The target is a DUF3016 domain-containing protein from Burkholderiaceae.

Target sequence: MSRFSAYAVAMLATLGSALAAEPQPGALTITFIHPETYQDASKSYGYGSDPQVLDAIRQHLQKLAARELPAGYSLSIEILDIDLAGYVDWRYQGNVRVIRDATWPRMTLRYALRHGDETIASKQERINNMNFNWGVNLYGYSDPLRYEKAMLDDWFERAITRHLHS

Starting minibinder sequence: MEEKLKKLFDALDALPKSKDKKKMAEKMEKKYSKLFEKAFDEQDLENYESLMKNGNYKLAGEVAFSSVKRLSKRENIKEAAAQ

A model of the two together, with the target as the first chain:
Amino acid sequence: MSRFSAYAVAMLATLGSALAAEPQPGALTITFIHPETYQDASKSYGYGSDPQVLDAIRQHLQKLAARELPAGYSLSIEILDIDLAGYVDWRYQGNVRVIRDATWPRMTLRYALRHGDETIASKQERINNMNFNWGVNLYGYSDPLRYEKAMLDDWFERAITRHLHS
Amino acid sequence: MEEKLKKLFDALDALPKSKDKKKMAEKMEKKYSKLFEKAFDEQDLENYESLMKNGNYKLAGEVAFSSVKRLSKRENIKEAAAQ
């Protein structure tokens, strides 16, 4: 077994370890508070919250935090209410969502952004996007939560990202 | 009820501009004032009042429709939770 074989093994092991050691993004915690009481978080007519809707919102916030929240920061978000854009009309077998001009998306959330042990920002607010039905939406027409995702993008930029670059 | 309100606001919006139209809008607001007090949150009320002031009765009717529909669903949610 020559020196060449020993170098190849050692270098591969070293490279494998380096490739596995990616920087960690900031910590994100999302909690849905009493989701059975949400104004409108279901794909069908009825009460309560659809797990698929909650999961889509969680995944979107996870993507935002993974992209924007640096290591050393933590963000906790409590979702207090979800009111999806539009409404489900009972007259269409309870599975058609109708969009009208004043049925913009709304959400109530409470959050805390921390750096180490220091609280940078902490607030409860009701967010919306009254202009949801105008202009171009970057999430495409087939995305059922395109309006909520756009609203959350704007909120995250204003409430979180701005503290990270100022 | 939200359907009836939207039809009333659309009919109001279709009238020719006049002092009579504004008086009719005021009468309709007074007739449904207790319902609107329950239905509008602070933000919806501000938006609705601005639209009414500017004579945009069609869009004010959309706000009223949406708000009353949300009130109706919230009352049903409370009823279901009480069972």
């Amino acid at each position: 077994m020559s020196r060449f074989s020993a170098y190849a093994v050692a270098m591969l092991a070293t490279l494998g370890s380096a490739l596995a050691a990616e920087p960690q993004p900031g910590a994100l915690t999302i909690t849905f508070i009493h989701p059975e009481t949400y104004q409108d978080a279901s794909k069908s007519y009825g009460y309560g919250s659809d797990p698929q809707v909650l999961d889509a919102i969680r995944q979107h916030l996870q993507k935002l935090a993974a992209r924007e929240l640096p290591a050393g920061y933590s963000l906790s978000i409590e979702i207090l209410d979800i009111d999806l854009a539009g409404y489900v009309d009972w007259r269409y077998q309870g599975n058609v969502r109708v969009i009208r001009d004043a049925t913009w998306p709304r959400m109530t959330l409470r959050y805390a952004l921390r750096h180490g042990d220091e609280t940078i920002a902490s607030k409860q607010e009701r967010i919306n996007n009254m202009n949801f039905n105008w202009g171009v939406n970057l999430y495409g027409y087939s995305d059922p939560l395109r309006y909520e995702k756009a609203m959350l993008d704007d909120w995250f930029e204003r409430a979180i990202t701005r503290h990270l670059h100022s | 009820m939200e359907e009836k309100l939207k039809k009333l606001f659309d009919a109001l919006d279709a009238l020719p501009k006049s002092k009579d139209k504004k008086k009719m809008a005021e009468k309709m607001e007074k007739k449904y004032s207790k319902l609107f007090e329950k239905a509008f949150d602070e933000q919806d009320l501000e938006n609705y009042e601005s639209l009414m002031k500017n004579g945009n009765y069609k869009l004010a009717g959309e706000v009223a429709f949406s708000s009353v529909k949300r009130l109706s669903k919230r009352e049903n949610i409370k009823e279901a939770a009480a069972q």

All structures and outcomes described here are computational predictions, not measurements.

Set against the starting design, the F65Q+K69F mutant is predicted to bind worse. The binder's Phe65 originally lies against target Tyr87 and Arg100, and its Lys69 also rests on Tyr87. The mutant cannot be placed reliably on the target, so its contacts are unknown, but an aromatic ring one helical turn along does not appear to stand in for Phe65.

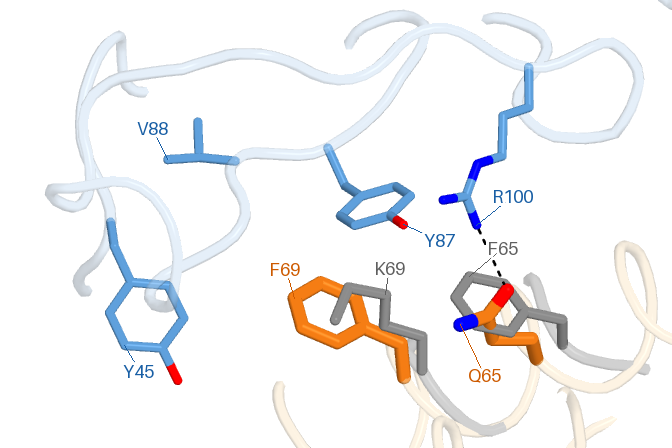
F65Q and K69F are shown with target Tyr45, Tyr87, Val88 and Arg100, with old side chains gray, new ones orange and target residues blue. Here and below, any dashes link polar atoms that lie close in one sampled model; the text goes by what most predictions agree on, which may be fewer bonds.

When introduced into the starting binder, S66F+I77R impairs predicted binding. Binder Ser66 hydrogen-bonds to the backbone of target Ala102, while binder Ile77 leans on target Tyr47. No dependable complex emerges for the mutant. Bulk in place of the serine, charge in place of the isoleucine, or both could be responsible.

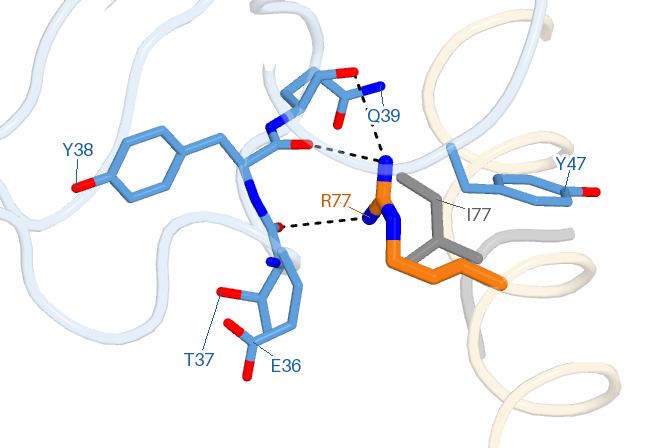
I77R is shown with target Glu36, Thr37, Tyr38, Gln39 and Tyr47.

The replacement A81L is made next, and the predicted outcome is a large improvement. Ala81, near the end of the binder's fourth helix, has no steady partner, whereas leucine reaches target Thr37 and plausibly extends the buried surface. Nearby, target Tyr47 gains contact with binder Ala80 while losing its packing with Lys73 and its hydrogen bond to Asn76. This mutant becomes the current lead.

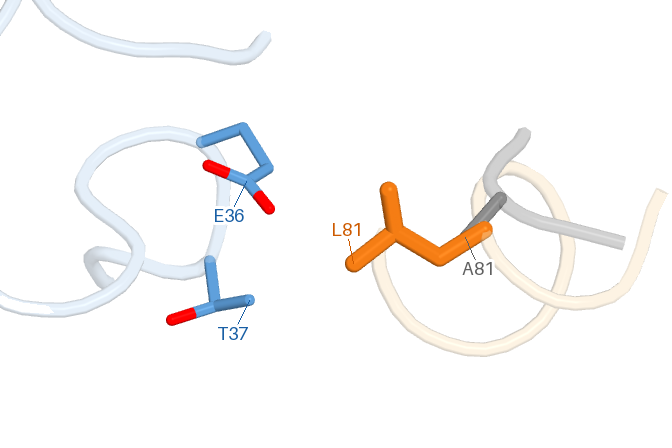
A81L is shown with target Glu36 and Thr37.

The S66D mutant is expected to bind far less avidly than the current lead. Binder Ser66 sits against target Ala102 and bonds to its backbone, but with aspartate the binder has no well-defined placement. A carboxylate is costly to strip of water and cannot donate a hydrogen bond as a hydroxyl can, which may make it a poor fit here.

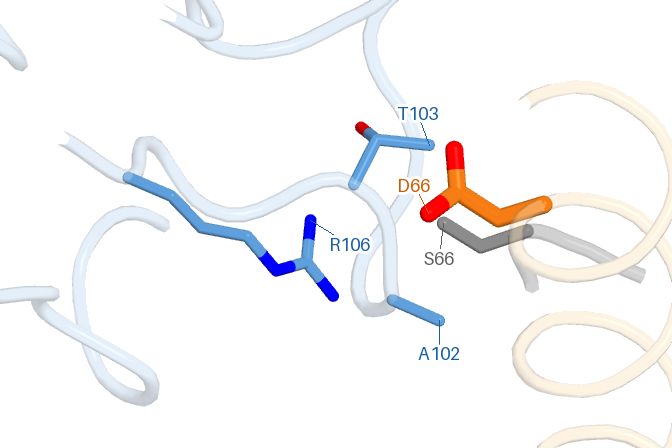
S66D is shown with target Ala102, Thr103 and Arg106.

K69R+N76M improves predicted binding. In the binder's fourth helix, Arg69 lies on target Tyr87 as the lysine did, and Met76 settles against target Gly46, whereas the asparagine touched Tyr47. Binder Asp41 also gains a salt bridge to target Arg106, and binder Gln43 loses a hydrogen bond to the backbone of target Arg126. A flexible, nonpolar methionine may suit the exposed glycine, but neither replacement is tested alone. Both are carried forward.

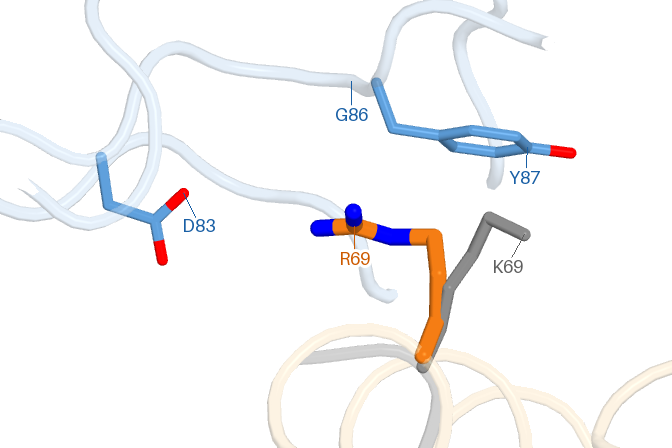
K69R is shown with target Asp83, Gly86 and Tyr87.

Carrying D41Y+M76W, the binder is predicted to engage the target far less readily than the current lead. Asp41, in a binder loop, pairs with target Arg106 and Arg126, and binder Met76 covers target Gly46. The mutant's position on the target is uncertain. Losing the acid beside these arginines is a likely cost, although the rigid tryptophan may also fit poorly.

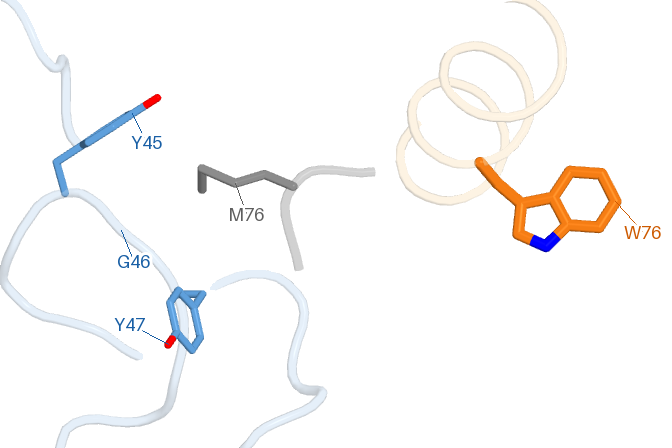
M76W, laid onto the earlier design's pose, is shown with target Tyr45, Gly46 and Tyr47.

Compared with the current lead, E62N is computed to be far worse. Glu62, in the binder's fourth helix, forms a salt bridge with target Arg100, while the shorter, neutral asparagine only grazes target Asp101 and Ala102. Binder Phe65 loses its contact with Arg100 too, suggesting that the glutamate both balances the arginine's charge and holds it against the ring.

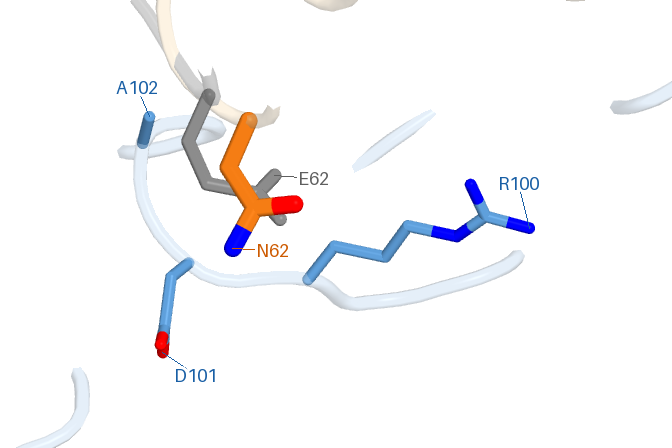
E62N is shown with target Arg100, Asp101 and Ala102.

Introduced into the current lead, K6E+Q43E has essentially no effect on predicted binding. In the binder's first helix, Lys6 puts a positive charge near target Arg100, and Glu6 removes it while just brushing target Trp90. In the third helix, Glu43 keeps the glutamine's hydrogen bond to target Asn128 and adds contact with Met130. Losses elsewhere, including the salt bridge from binder Glu3 to target Arg91, may offset these gains. Neither replacement is kept.

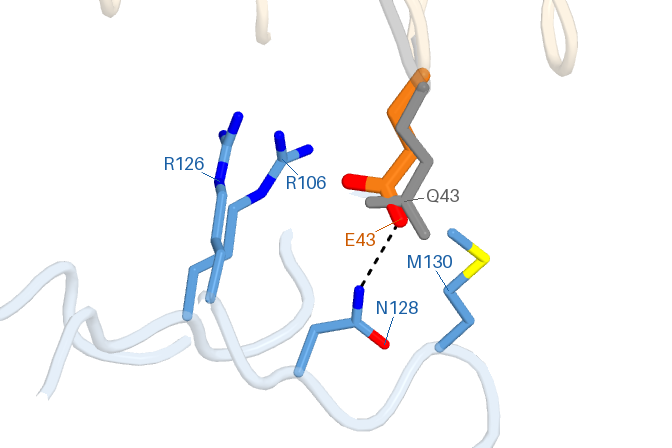
Q43E is shown with target Arg106, Arg126, Asn128 and Met130.

The binder next receives F9Q+R69I, and the computed outcome is an improvement. Phe9 in the first helix has no consistent target contact, but Gln9 hydrogen-bonds to target Arg91. Binder Ile69 keeps the packing on target Tyr87 with a wholly nonpolar side chain. Binder Glu2 and Leu5 now meet target Trp90, and Glu2 bonds to target Tyr45, although binder Glu3 loses its bridge to Arg91. The two contributions cannot be separated, and both replacements join the current lead.

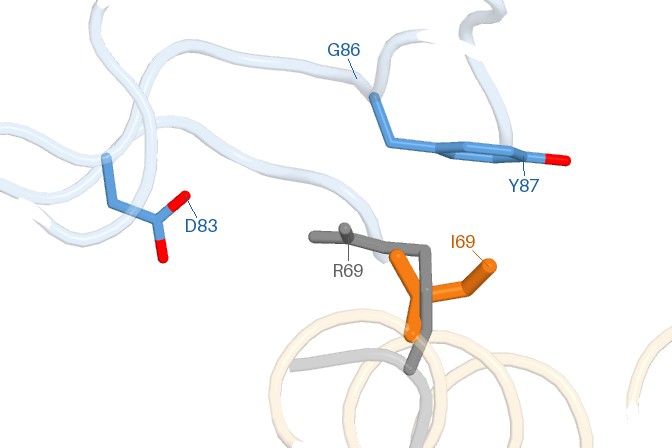
R69I is shown with target Asp83, Gly86 and Tyr87.

The L12E+L59V mutant is expected to bind much less tightly than the current lead. Binder Leu12 hardly reaches target Arg100, whereas Glu12 forms a salt bridge with it, and the bridge from binder Glu62 disappears. Binder Leu59 rests on target Asp101, which the shorter valine only skims. Competition for the arginine, thinner packing or both may explain the decline.

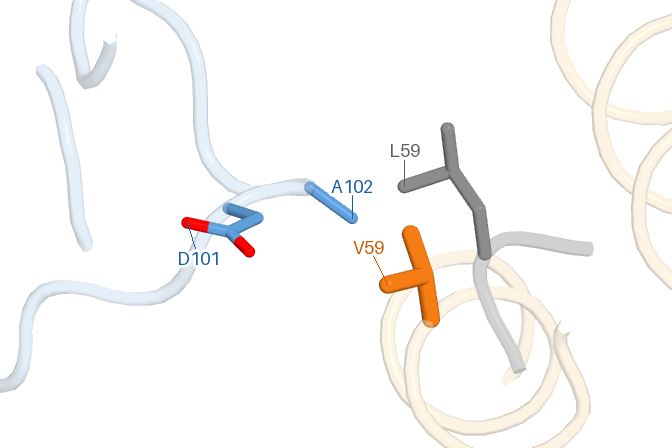
L59V is shown with target Asp101 and Ala102.

S66T+I77T greatly weakens predicted binding. Binder Thr66 touches target Thr103 but lacks the serine's hydrogen bond to the Ala102 backbone. Binder Thr77 stays on target Tyr47 while giving up the isoleucine's contact with Gln39. Threonine may be too bulky at the first site and too small and polar at the second, though either could account for the loss.

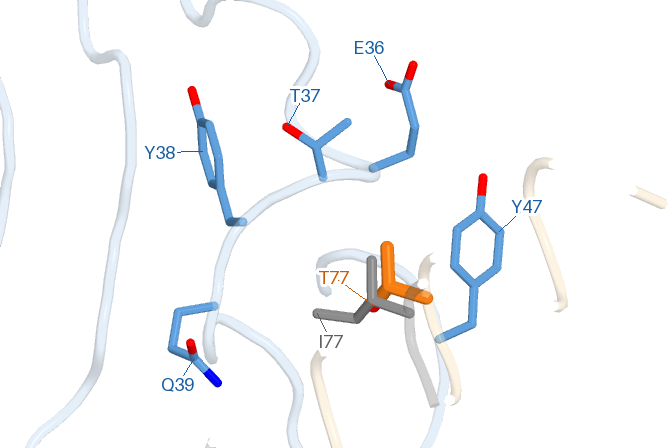
I77T is shown with target Glu36, Thr37, Tyr38, Gln39 and Tyr47.

With L59Y, the binder is predicted to bind about as before. Tyrosine retains the leucine's contact with target Asp101 and extends to Ala102. This site on the fourth helix seems to have room for a ring without profiting from it, and the current lead keeps leucine.

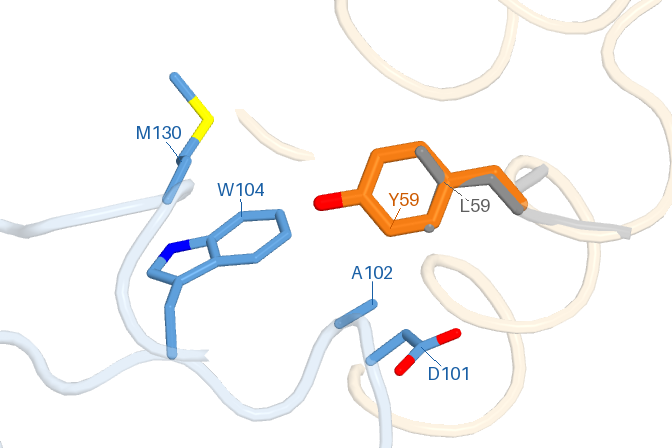
L59Y is shown with target Asp101, Ala102, Trp104 and Met130.

Relative to the current lead, F65V+R74G is modelled as far worse. Binder Val65 makes no lasting contact where phenylalanine spanned target Tyr87 and Arg100. Binder position 74 lies at the fringe of target Gln39 with either residue. Lost aromatic packing is the more visible explanation, but glycine could also destabilize the fourth helix.

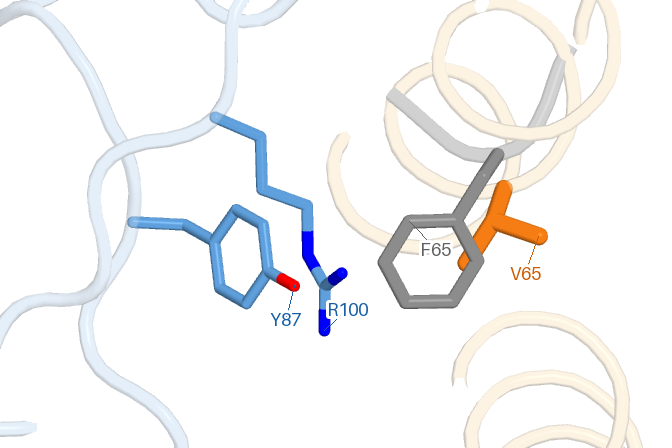
F65V is shown with target Tyr87 and Arg100.

When placed in the current lead, I69R+K78A severely impairs predicted binding. Binder Arg69 stays on target Tyr87 and adds salt bridges to Asp40 and Asp83, while position 78 has no steady contact before or after. However, binder Glu2 leaves target Trp90, and binder Gln9 trades target Arg91 for Tyr87 and Asp89. Arg69 was part of an earlier improvement, so its effect may depend on its surroundings, or Lys78 may matter indirectly. The contacts do not settle the cause.

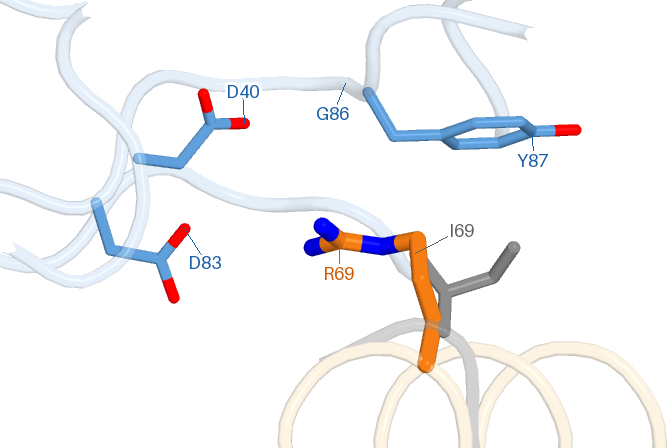
I69R is shown with target Asp40, Asp83, Gly86 and Tyr87.

The change D13Y+I77L is made, and the predicted result is a steep decline. Asp13 in the binder's first helix forms a salt bridge with target Arg100, whereas tyrosine only brushes Arg91 and Arg100. Binder Leu77 keeps target Tyr47 but shifts from Gln39 to Thr37. The lost charge pair and the altered branching are both plausible causes.

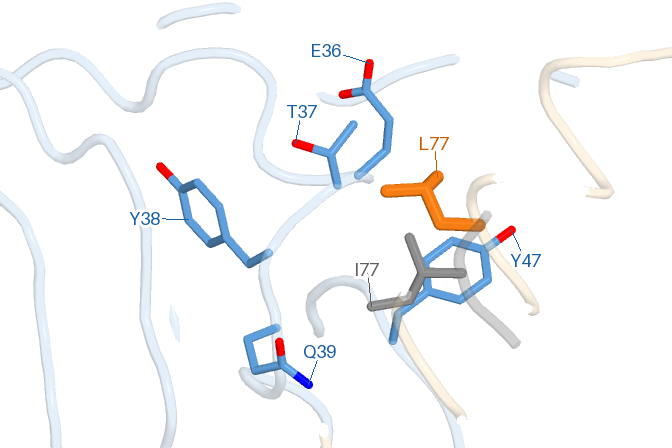
I77L is shown with target Glu36, Thr37, Tyr38, Gln39 and Tyr47.

The L81E mutant is expected to bind far less avidly than the current lead. By now binder Leu81 touches target Glu36 and Thr37 only lightly, and glutamate makes similarly faint contact with Thr37 and Tyr47. These contacts hardly explain so large an effect, though repulsion from target Glu36 may contribute.

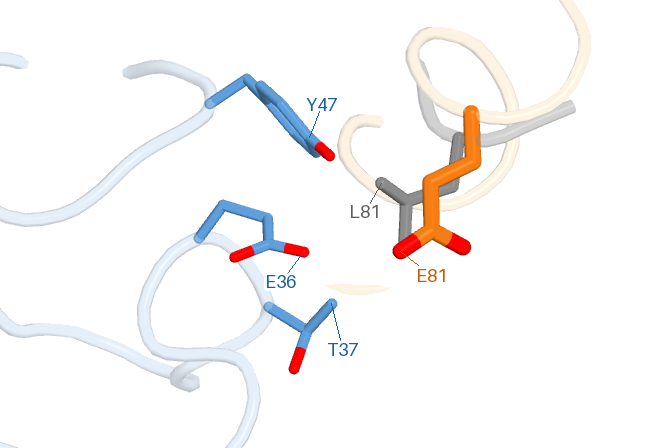
L81E is shown with target Glu36, Thr37 and Tyr47.

S66D, repeated in the current lead, sharply weakens predicted binding. This time the aspartate can be placed, touching target Thr103 and forming a salt bridge with Arg106. The serine's bond to the target Ala102 backbone is lost, as is the bridge from binder Glu62 to target Arg100. The new ion pair apparently does not repay what it displaces.

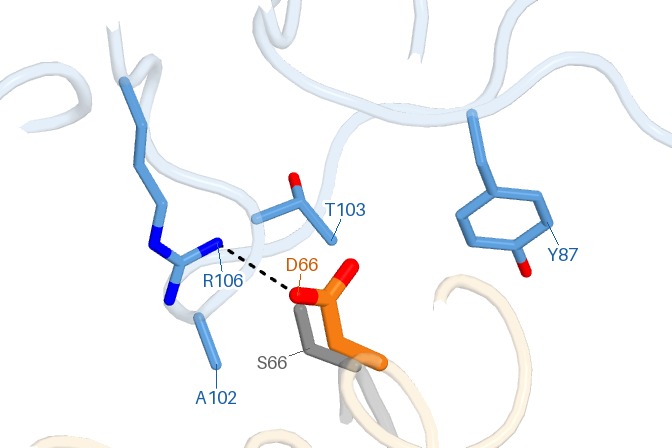
S66D is shown with target Tyr87, Ala102, Thr103 and Arg106.

Bearing N47T+R74K, the binder is predicted to engage the target much as before. Asn47 in the third helix lies against target Met130, while threonine only skirts Trp104 and Met130. Binder Lys74, like the arginine, scarcely meets target Gln39. Both sites seem tolerant of these modest replacements, which are not carried forward.

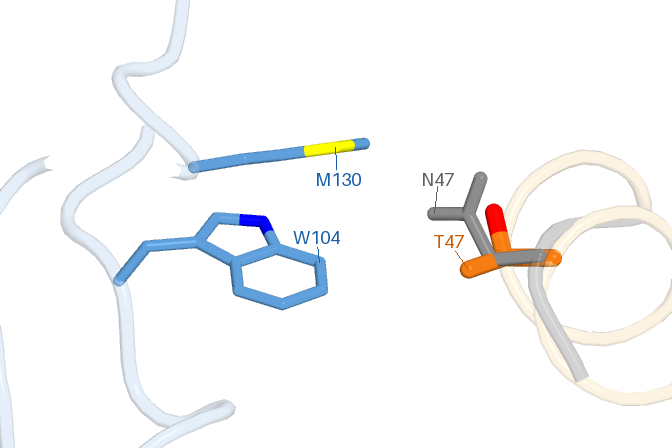
N47T is shown with target Trp104 and Met130.

The best design of the series carries F9Q+K69I+N76M+A81L. Its interface is modelled with confidence, and it is predicted to bind far better than the start.

Final sequence: MEEKLKKLQDALDALPKSKDKKKMAEKMEKKYSKLFEKAFDEQDLENYESLMKNGNYKLAGEVAFSSVIRLSKREMIKEALAQ

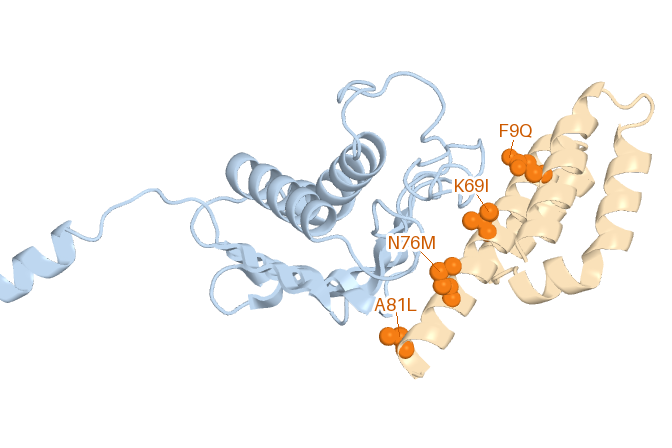
The final complex is shown with the target pale blue, the binder pale orange and the side chains that differ from the start as orange spheres.

For this target, the predictions favor a binder that meets its arginines with acids and covers its loops with nonpolar side chains. Binder Glu62 and Asp13 pair with target Arg100, with the clearest evidence for Glu62. Binder Asp41 and Asp44 pair with target Arg106, and Asp41 also with Arg126. In return, binder Arg70 and Lys73 meet target Asp83 and Asp40, although no mutant tests them.

The fourth helix carries most of the interface. Single replacements support a small Ser66 against the target Ala102 backbone and a nonpolar Leu81 near target Thr37. Paired replacements point less directly to an aromatic Phe65 and an aliphatic Ile69 on target Tyr87, a flexible Met76 over target Tyr45 and Gly46, and Ile77 against target Gln39 and Tyr47. In the first helix, they favor a polar Gln9 facing target Arg91.

The predictions disfavor charge or added bulk at binder position 66, an acid at 81, and removal of the ring at 65 or of the acids that face the target's arginines. They also caution against new salt bridges that come at the expense of established contacts.